Changing a nanobody against an archaeal ferredoxin domain

The target, a 4Fe-4S ferredoxin-type domain-containing protein from a Candidatus Bathyarchaeota archaeon: MTSEKSYILTEKCKRCEVCPPIQACPSKAFYRFDPDYPPVVDLEMCLGCGTCVETCPHKAVILKKPA

The starting nanobody (VHH): QVQLVESGGGLVQAGDSLRLSCAASGRTSSRSFMGWFRQALGKEREFVAVIDVRLGPTYYTDSVKGRFTISRDNAKNTVYLQMNSLKPEDTAVYYCARPDPDSTGYLSSEKNVDYWGQGTQVTVSS

This is the structural model for those sequences.
Amino acid sequence: MTSEKSYILTEKCKRCEVCPPIQACPSKAFYRFDPDYPPVVDLEMCLGCGTCVETCPHKAVILKKPA
Amino acid sequence: QVQLVESGGGLVQAGDSLRLSCAASGRTSSRSFMGWFRQALGKEREFVAVIDVRLGPTYYTDSVKGRFTISRDNAKNTVYLQMNSLKPEDTAVYYCARPDPDSTGYLSSEKNVDYWGQGTQVTVSS
Repeated sequence: MTSEKSYILTEKCKRCEVCPPIQACPSKAFYRFDPDYPPVVDLEMCLGCGTCVETCPHKAVILKKPA
Repeated sequence: QVQLVESGGGLVQAGDSLRLSCAASGRTSSRSFMGWFRQALGKEREFVAVIDVRLGPTYYTDSVKGRFTISRDNAKNTVYLQMNSLKPEDTAVYYCARPDPDSTGYLSSEKNVDYWGQGTQVTVSS
């Protein structure tokens, strides 16, 4: 049974200077190339715990099943 | 600890291509990034390209998009920078870099680089 993973809604992401999901993710599944870009989610490292959904103040992170 | 050794630099004409190589030795983590920075004479070192060597995503500075390609050969612990359509403004010392895989900062920032190579000179004459 495939568990849900974190995905970024780029249209909602405000590219915050400090990204709360990057700070809070227990498996460090989020990383960022550049200030002008949203973070990348490493789906292999993501535990599906939902912490990032709650910590993003702009609701730019959702849980869904991978394709 | 990690050692990075660049090769492939040289003197070429505008419009030519070069491929730089960076061989990594030493222990790597499960998530690993490798990248290239460059420093032209009298300028600060600037970001060029980075790759997530495990998953493949890449990112480039705007001035090289469409001309430079970063790639990997994980069996050799090596990354490459294919530089096409070279211009005189690409003249610089090119440094291989390994960003801290656990940093919360930006992979395009030299402040988050753990290890640097010694650099290889690329000179593009008009």

The site is mostly loops. It covers the target's K28 to P35, including the aromatic Y31 and F33, along with Y37, V40, M45, the acidic E17, D42 and E44, and I22 in a helix. Numbering is sequential along each chain, without an antibody scheme. All structures and outcomes here come from modelling, and none has been measured. Each variant is built on and compared with the working design, the best so far, and changes always refer to the binder.

With F33→Y/Y59→I, computed binding goes down. The binder's F33 in CDR1 rests on the target's Y31, while Y59 in CDR2 lies against target F33, D34 and Y37 and hydrogen-bonds to D34. The variant cannot be placed reliably, so either the added hydroxyl or the branched isoleucine could be responsible.

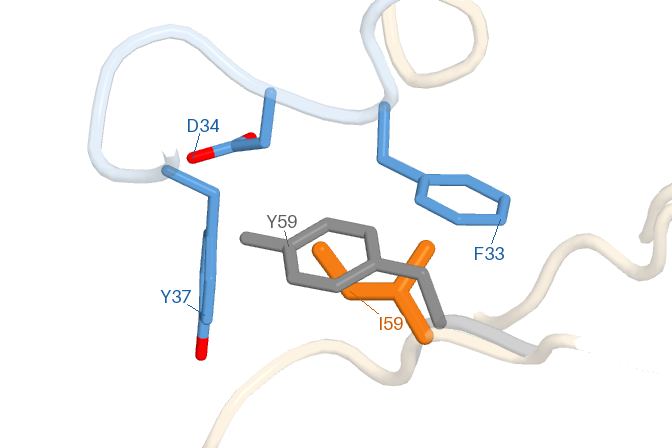
Y59→I beside target F33, D34 and Y37, with the old side chain gray, the new one orange and the target's residues blue. Dashes in these pictures mark polar contacts in a single prediction; the text goes by what most predictions agree on, which may be fewer bonds.

R31→Y/Y106→V is computed to be strongly unfavorable. R31 in CDR1 hydrogen-bonds to the target's K28 backbone and contacts Y31 and M45. Y106 in CDR3 covers target R32 through P35 and bonds to the E17 backbone. No dependable complex emerges, perhaps because tyrosine lacks arginine's flexible reach and valine covers too little surface.

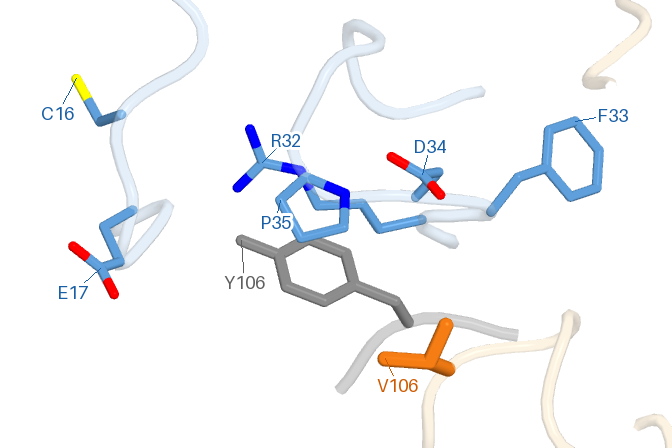
Y106→V with target E17 and R32 through P35.

Computed binding falls sharply with R31→E/R54→E/T104→H/Y106→L. R54 in CDR2 forms salt bridges with the target's D42 and E44, so glutamate would turn attraction into repulsion. T104 in CDR3, which touches target I22 and bonds to Q23, also changes, as do R31 and Y106. With the position uncertain, charge reversal is only one suspect.

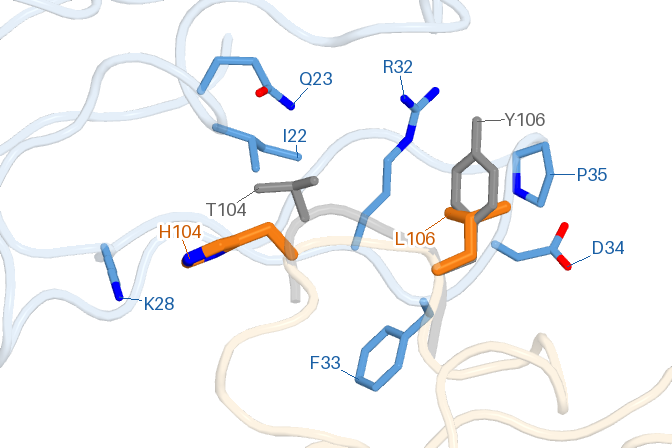
Y106→L and T104→H overlaid on the earlier design's pose, near target I22, Q23 and R32 through P35.

L55→D/G105→H also brings a large drop in computed binding. L55 in CDR2 leans on the target's D42 and E44, where another carboxylate would probably be repelled. G105 in CDR3 just grazes target R32 and may have no room for a side chain. The resulting geometry is unresolved.

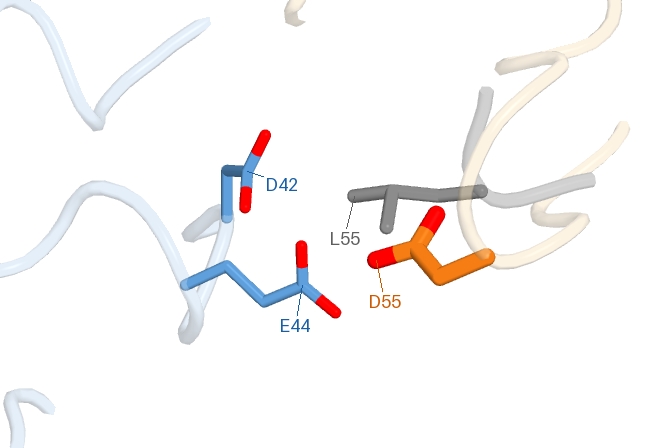
L55→D next to target D42 and E44.

For V50→M/D52→Y/Y59→N/T104→W, the computed effect is very unfavorable. In CDR2, V50 touches the target's F33 and D52 hydrogen-bonds to its Y31. Bulkier residues at 50, 52 and 104 could crowd the interface while asparagine leaves a gap at 59, but there is no trustworthy structure to check.

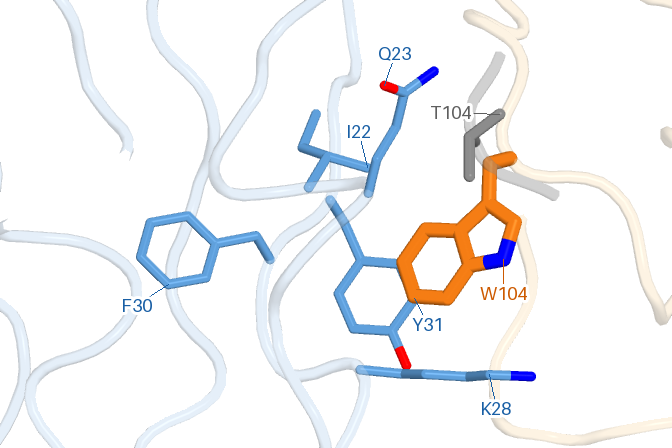
T104→W among target I22, Q23, K28, F30 and Y31.

R31→W/Y106→F sends computed binding far down. Phenylalanine keeps the ring at 106 but lacks the hydroxyl to bond with the target's E17 backbone. Tryptophan swaps the flexible, charged contact at target K28 for a rigid ring system. The variant finds no convincing placement, and this pair alone cannot separate the effects.

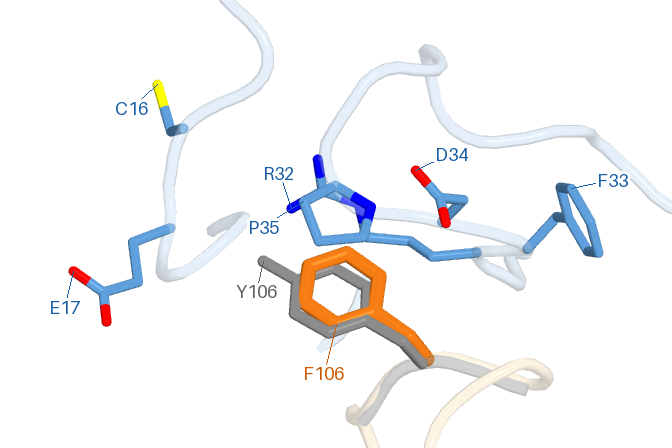
Y106→F near target E17 and R32 through P35.

R54→Y/P57→L/T58→D/L107→H is computed to be unfavorable. It removes the R54 salt bridges and alters P57 and T58, which respectively contact and skim the target's F33. L107 in CDR3 sits against target Y31 and F33 while its backbone bonds to R32 and F33. Polar histidine may suit that spot poorly, though the new arrangement is uncertain.

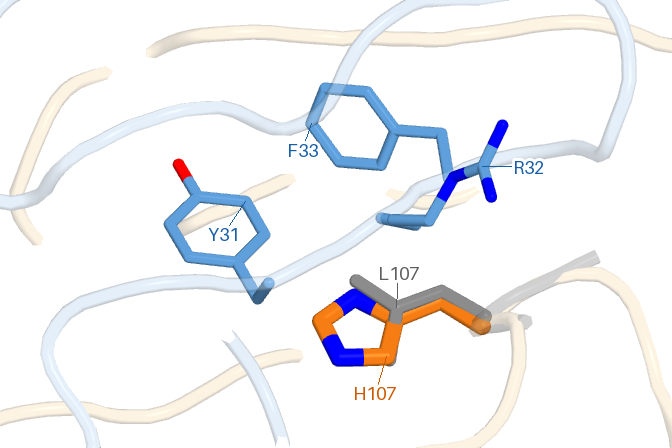
L107→H with target Y31, R32 and F33.

P57→L/S103→I/T104→P/S108→T leaves computed binding about level. L57 only brushes the target's Y31, F33 and V40, position 103 stays off the target, and P104 gives up the I22 and Q23 contacts. T108 in CDR3 keeps serine's hydrogen bonds to the target's F33 backbone and D34, and nestles against D34. The hydroxyl thus keeps its role, but the variant is not adopted.

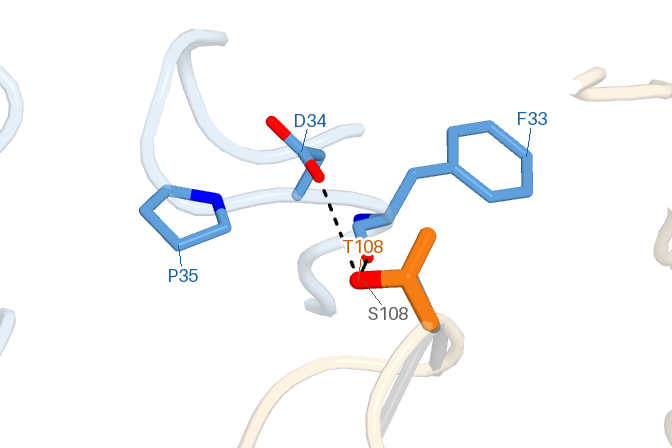
S108→T beside target F33, D34 and P35.

With L55→M/G105→S, computed binding drops steeply. These are mild substitutions beside the target's D42, E44 and R32, yet the complex can no longer be modelled with confidence. Glycine may allow a CDR3 conformation that serine resists, or leucine's shape may matter.

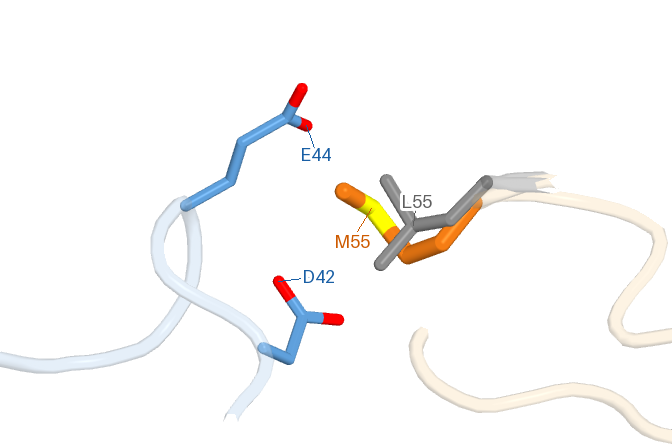
L55→M overlaid on the earlier design's pose, near target D42 and E44.

T28→S/T104→I makes little computed difference and is not kept. Position 28 in CDR1 is away from the target either way. I104 loses the hydrogen bond to target Q23 but lies against both I22 and Q23, suggesting that this bond is replaceable.

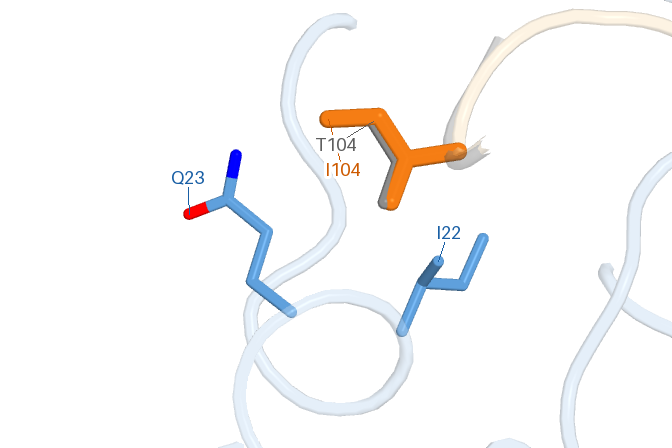
T104→I with target I22 and Q23.

Computed binding goes down with D52→S/T58→P/Y59→F/L107→I. Serine may not reach the target's Y31 as D52 does, F59 cannot make the side-chain bond to D34, and proline constrains the CDR2 backbone. Isoleucine brings a branch close to the backbone bonds at 107. Without a credible pose, these remain possibilities.

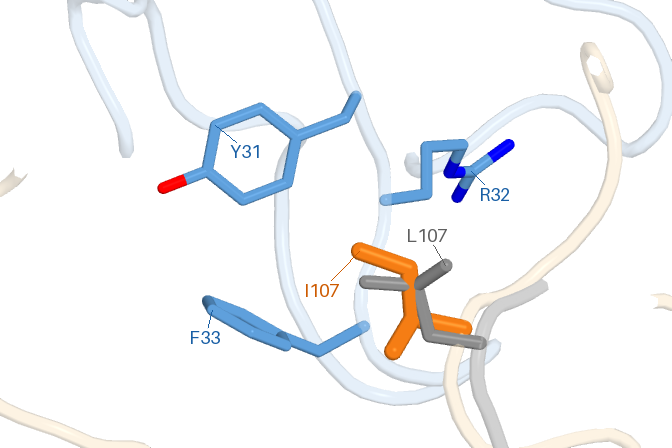
L107→I against target Y31, R32 and F33.

F33→Y/V50→M/L55→H/G105→Q is computed to be highly unfavorable. It enlarges residues facing the target's Y31, F33 and R32, and puts a ring beside D42 and E44. Crowding is plausible, but the binder's placement is too doubtful to say.

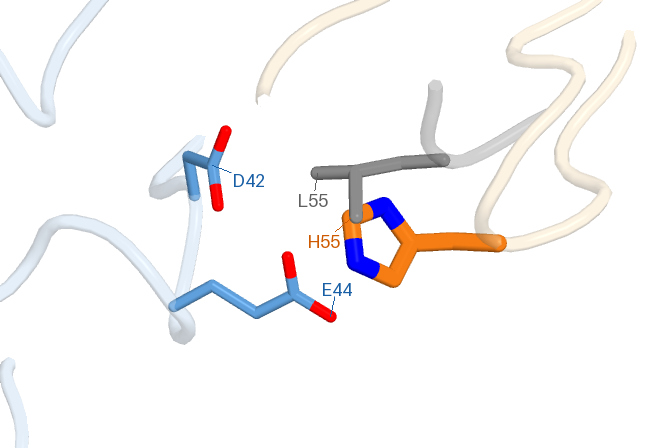
L55→H near target D42 and E44.

Y59→L/Y106→F raises computed binding and becomes the working design. L59 still contacts the target's F33, D34 and Y37, and F106 still covers R32 through P35. The tyrosine hydrogen bonds to D34 and E17 are gone, so nonpolar coverage appears sufficient, although neither change can claim the gain alone. In hindsight, R31→W is the likelier cause of the earlier loss with F106.

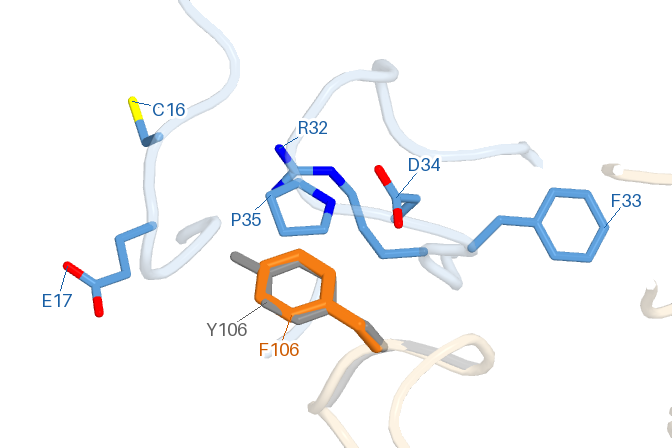
Y106→F beside target E17 and R32 through P35.

For R31→Y/F33→A/R54→S/L55→S, computed binding falls a long way. The changes replace the arginine at the target's K28 and M45, remove the ring on its Y31, and shrink the residues facing D42 and E44. No reliable complex forms in the model, probably because so much support disappears together.

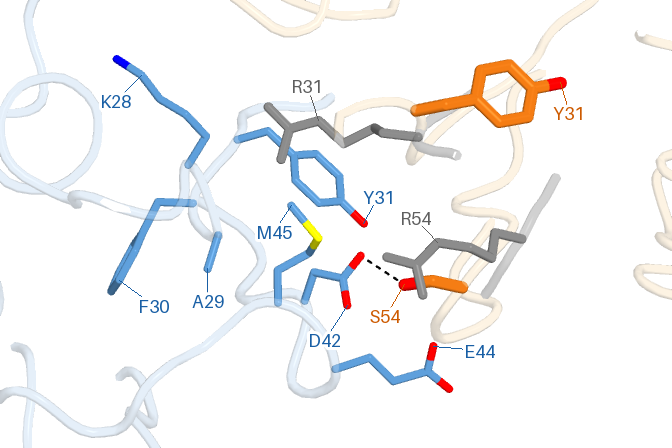
R54→S and R31→Y with target K28, Y31, D42, E44 and M45.

P57→L/S103→V is computed to be unfavorable. Where proline touches only the target's F33, leucine also reaches Y31, V40 and D42, while V103 makes no lasting contact. Elsewhere, binder L55 loses target E44, K65 loses its hydrogen bond to Y37, and T104 loses I22. Those losses may outweigh the broader contact at 57.

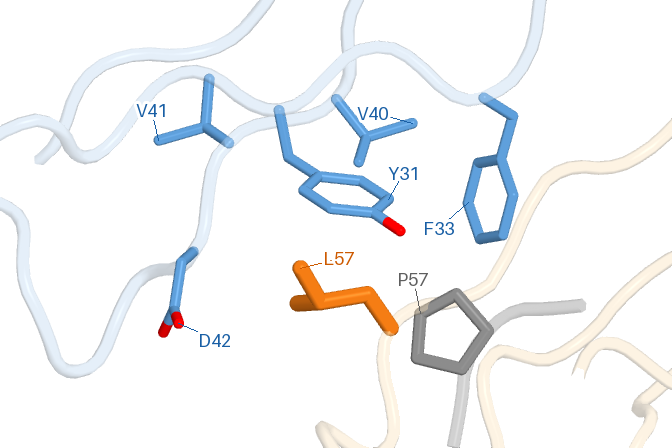
P57→L among target Y31, F33, V40 and D42.

With P57→L/P99→Y, computed binding goes up, and both changes join the working design. L57 settles on the target's hydrophobic F33 and V40. The contacts from binder L55 to target E44 and from K65 to Y37 vanish here too. Y99 in CDR3 stays off the target but might influence the loop's shape. Since L57 appears in variants with differing outcomes, its effect seems to depend on the accompanying changes.

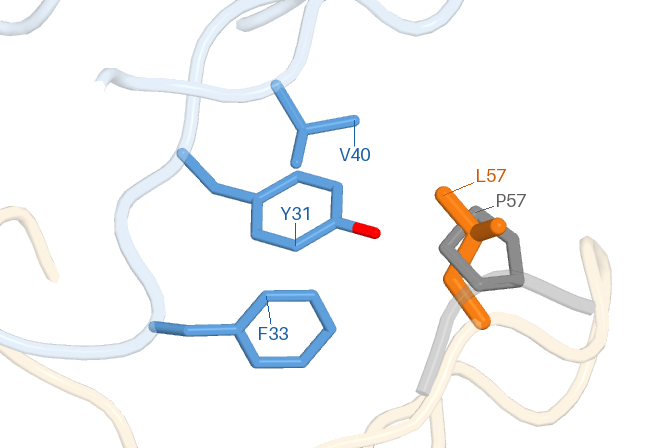
P57→L with target Y31, F33 and V40.

L57→M/S108→A lowers computed binding greatly. M57 keeps the contacts with target F33 and V40. A108 retains the backbone-to-backbone bond with target F33, but loses the side-chain hydrogen bonds to that backbone and to D34, along with its close fit against D34. The missing hydroxyl is the likeliest cause, consistent with threonine being tolerated earlier.

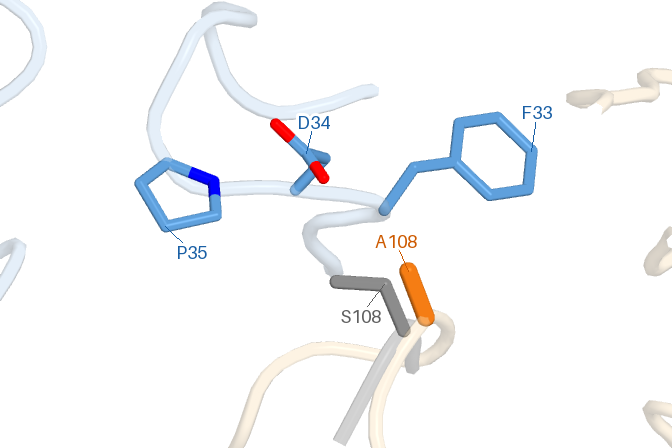
S108→A beside target F33, D34 and P35.

D100→N/S103→V/K111→R/D114→A is computed to be favorable, and the working design takes all four. None of these CDR3 positions touches the target consistently before or after, and binder T104 loses contact with target Q23, so the contacts do not explain the gain. Removing two negative charges may help near an acidic site, or the loop may be better supported.

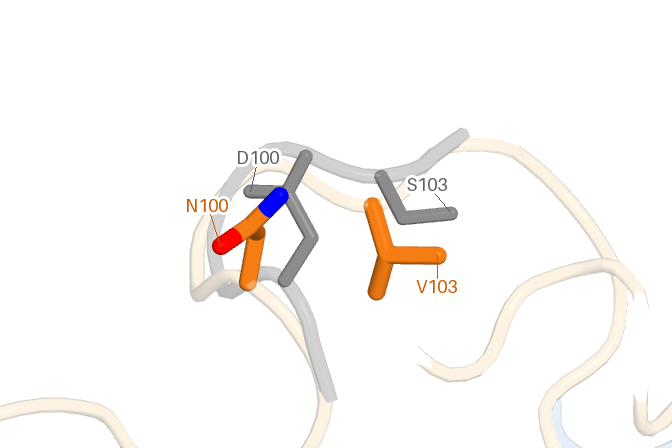
D100→N and S103→V, with no target residue close enough to be drawn.

Computed binding drops heavily with F33→L/V50→R. L33 still touches the target's Y31, and R50 keeps contact with target F33 and adds a hydrogen bond to its backbone. However, binder D52 shifts its packing from target Y31 to F33, L59 loses Y37, and F106 loses F33. The long, charged arginine may be pushing its neighbors aside, though the lost ring at 33 could contribute.

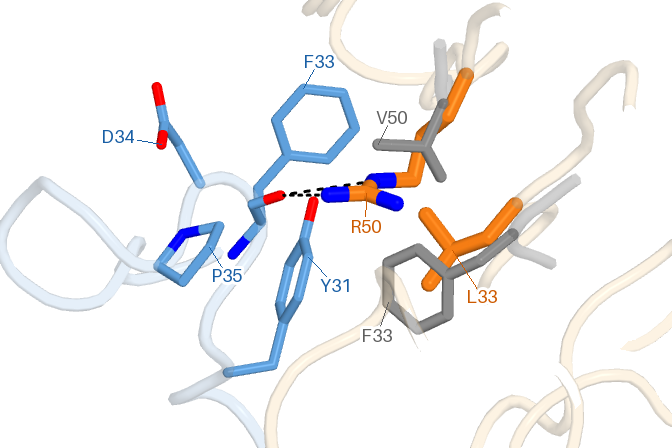
V50→R and F33→L with target Y31, F33, D34 and P35.

The best design overall carries P57→L/Y59→L/P99→Y/D100→N/S103→V/Y106→F/K111→R/D114→A. Its computed binding is far better than the starting nanobody's, with moderate confidence in the predicted interface.

Its sequence is: QVQLVESGGGLVQAGDSLRLSCAASGRTSSRSFMGWFRQALGKEREFVAVIDVRLGLTLYTDSVKGRFTISRDNAKNTVYLQMNSLKPEDTAVYYCARYNPDVTGFLSSERNVAYWGQGTQVTVSS

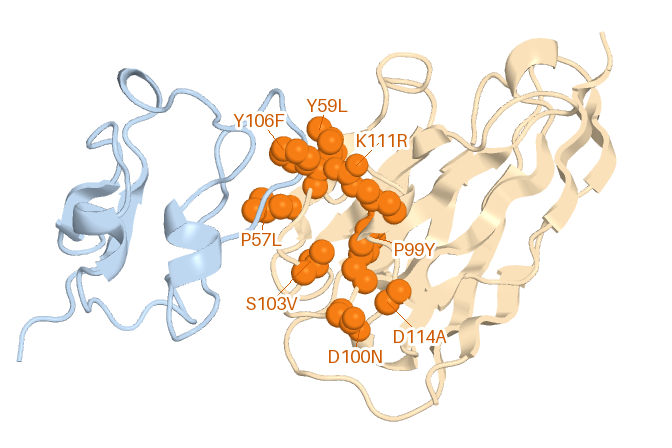
The whole final complex, with the target pale blue, the binder pale orange and side chains that differ from the start as orange spheres.

For this target, the predictions favor a largely nonpolar cover over its Y31 and F33 and their neighbors: binder F33, a small V50, leucines at 57, 59 and 107, and an aromatic ring at 106. They favor keeping the backbone bonds from 107 and 108 to target R32 and F33, with serine or threonine at 108 to engage D34. Around that center, they retain binder R31 at the target's K28 backbone, D52 at Y31, and R54 and L55 at the acidic D42 and E44 patch. Position 104 looks tolerant, and the tyrosine hydroxyls at 59 and 106 look dispensable.

The predictions argue against acids at 54 or 55, longer side chains at 50, replacing R31 or G105, and losing the hydroxyl at 108. These changes all come in combinations, so each warning is an inference. CDR3 residues away from the target also deserve attention, since changing them can improve computed binding without adding a contact of their own.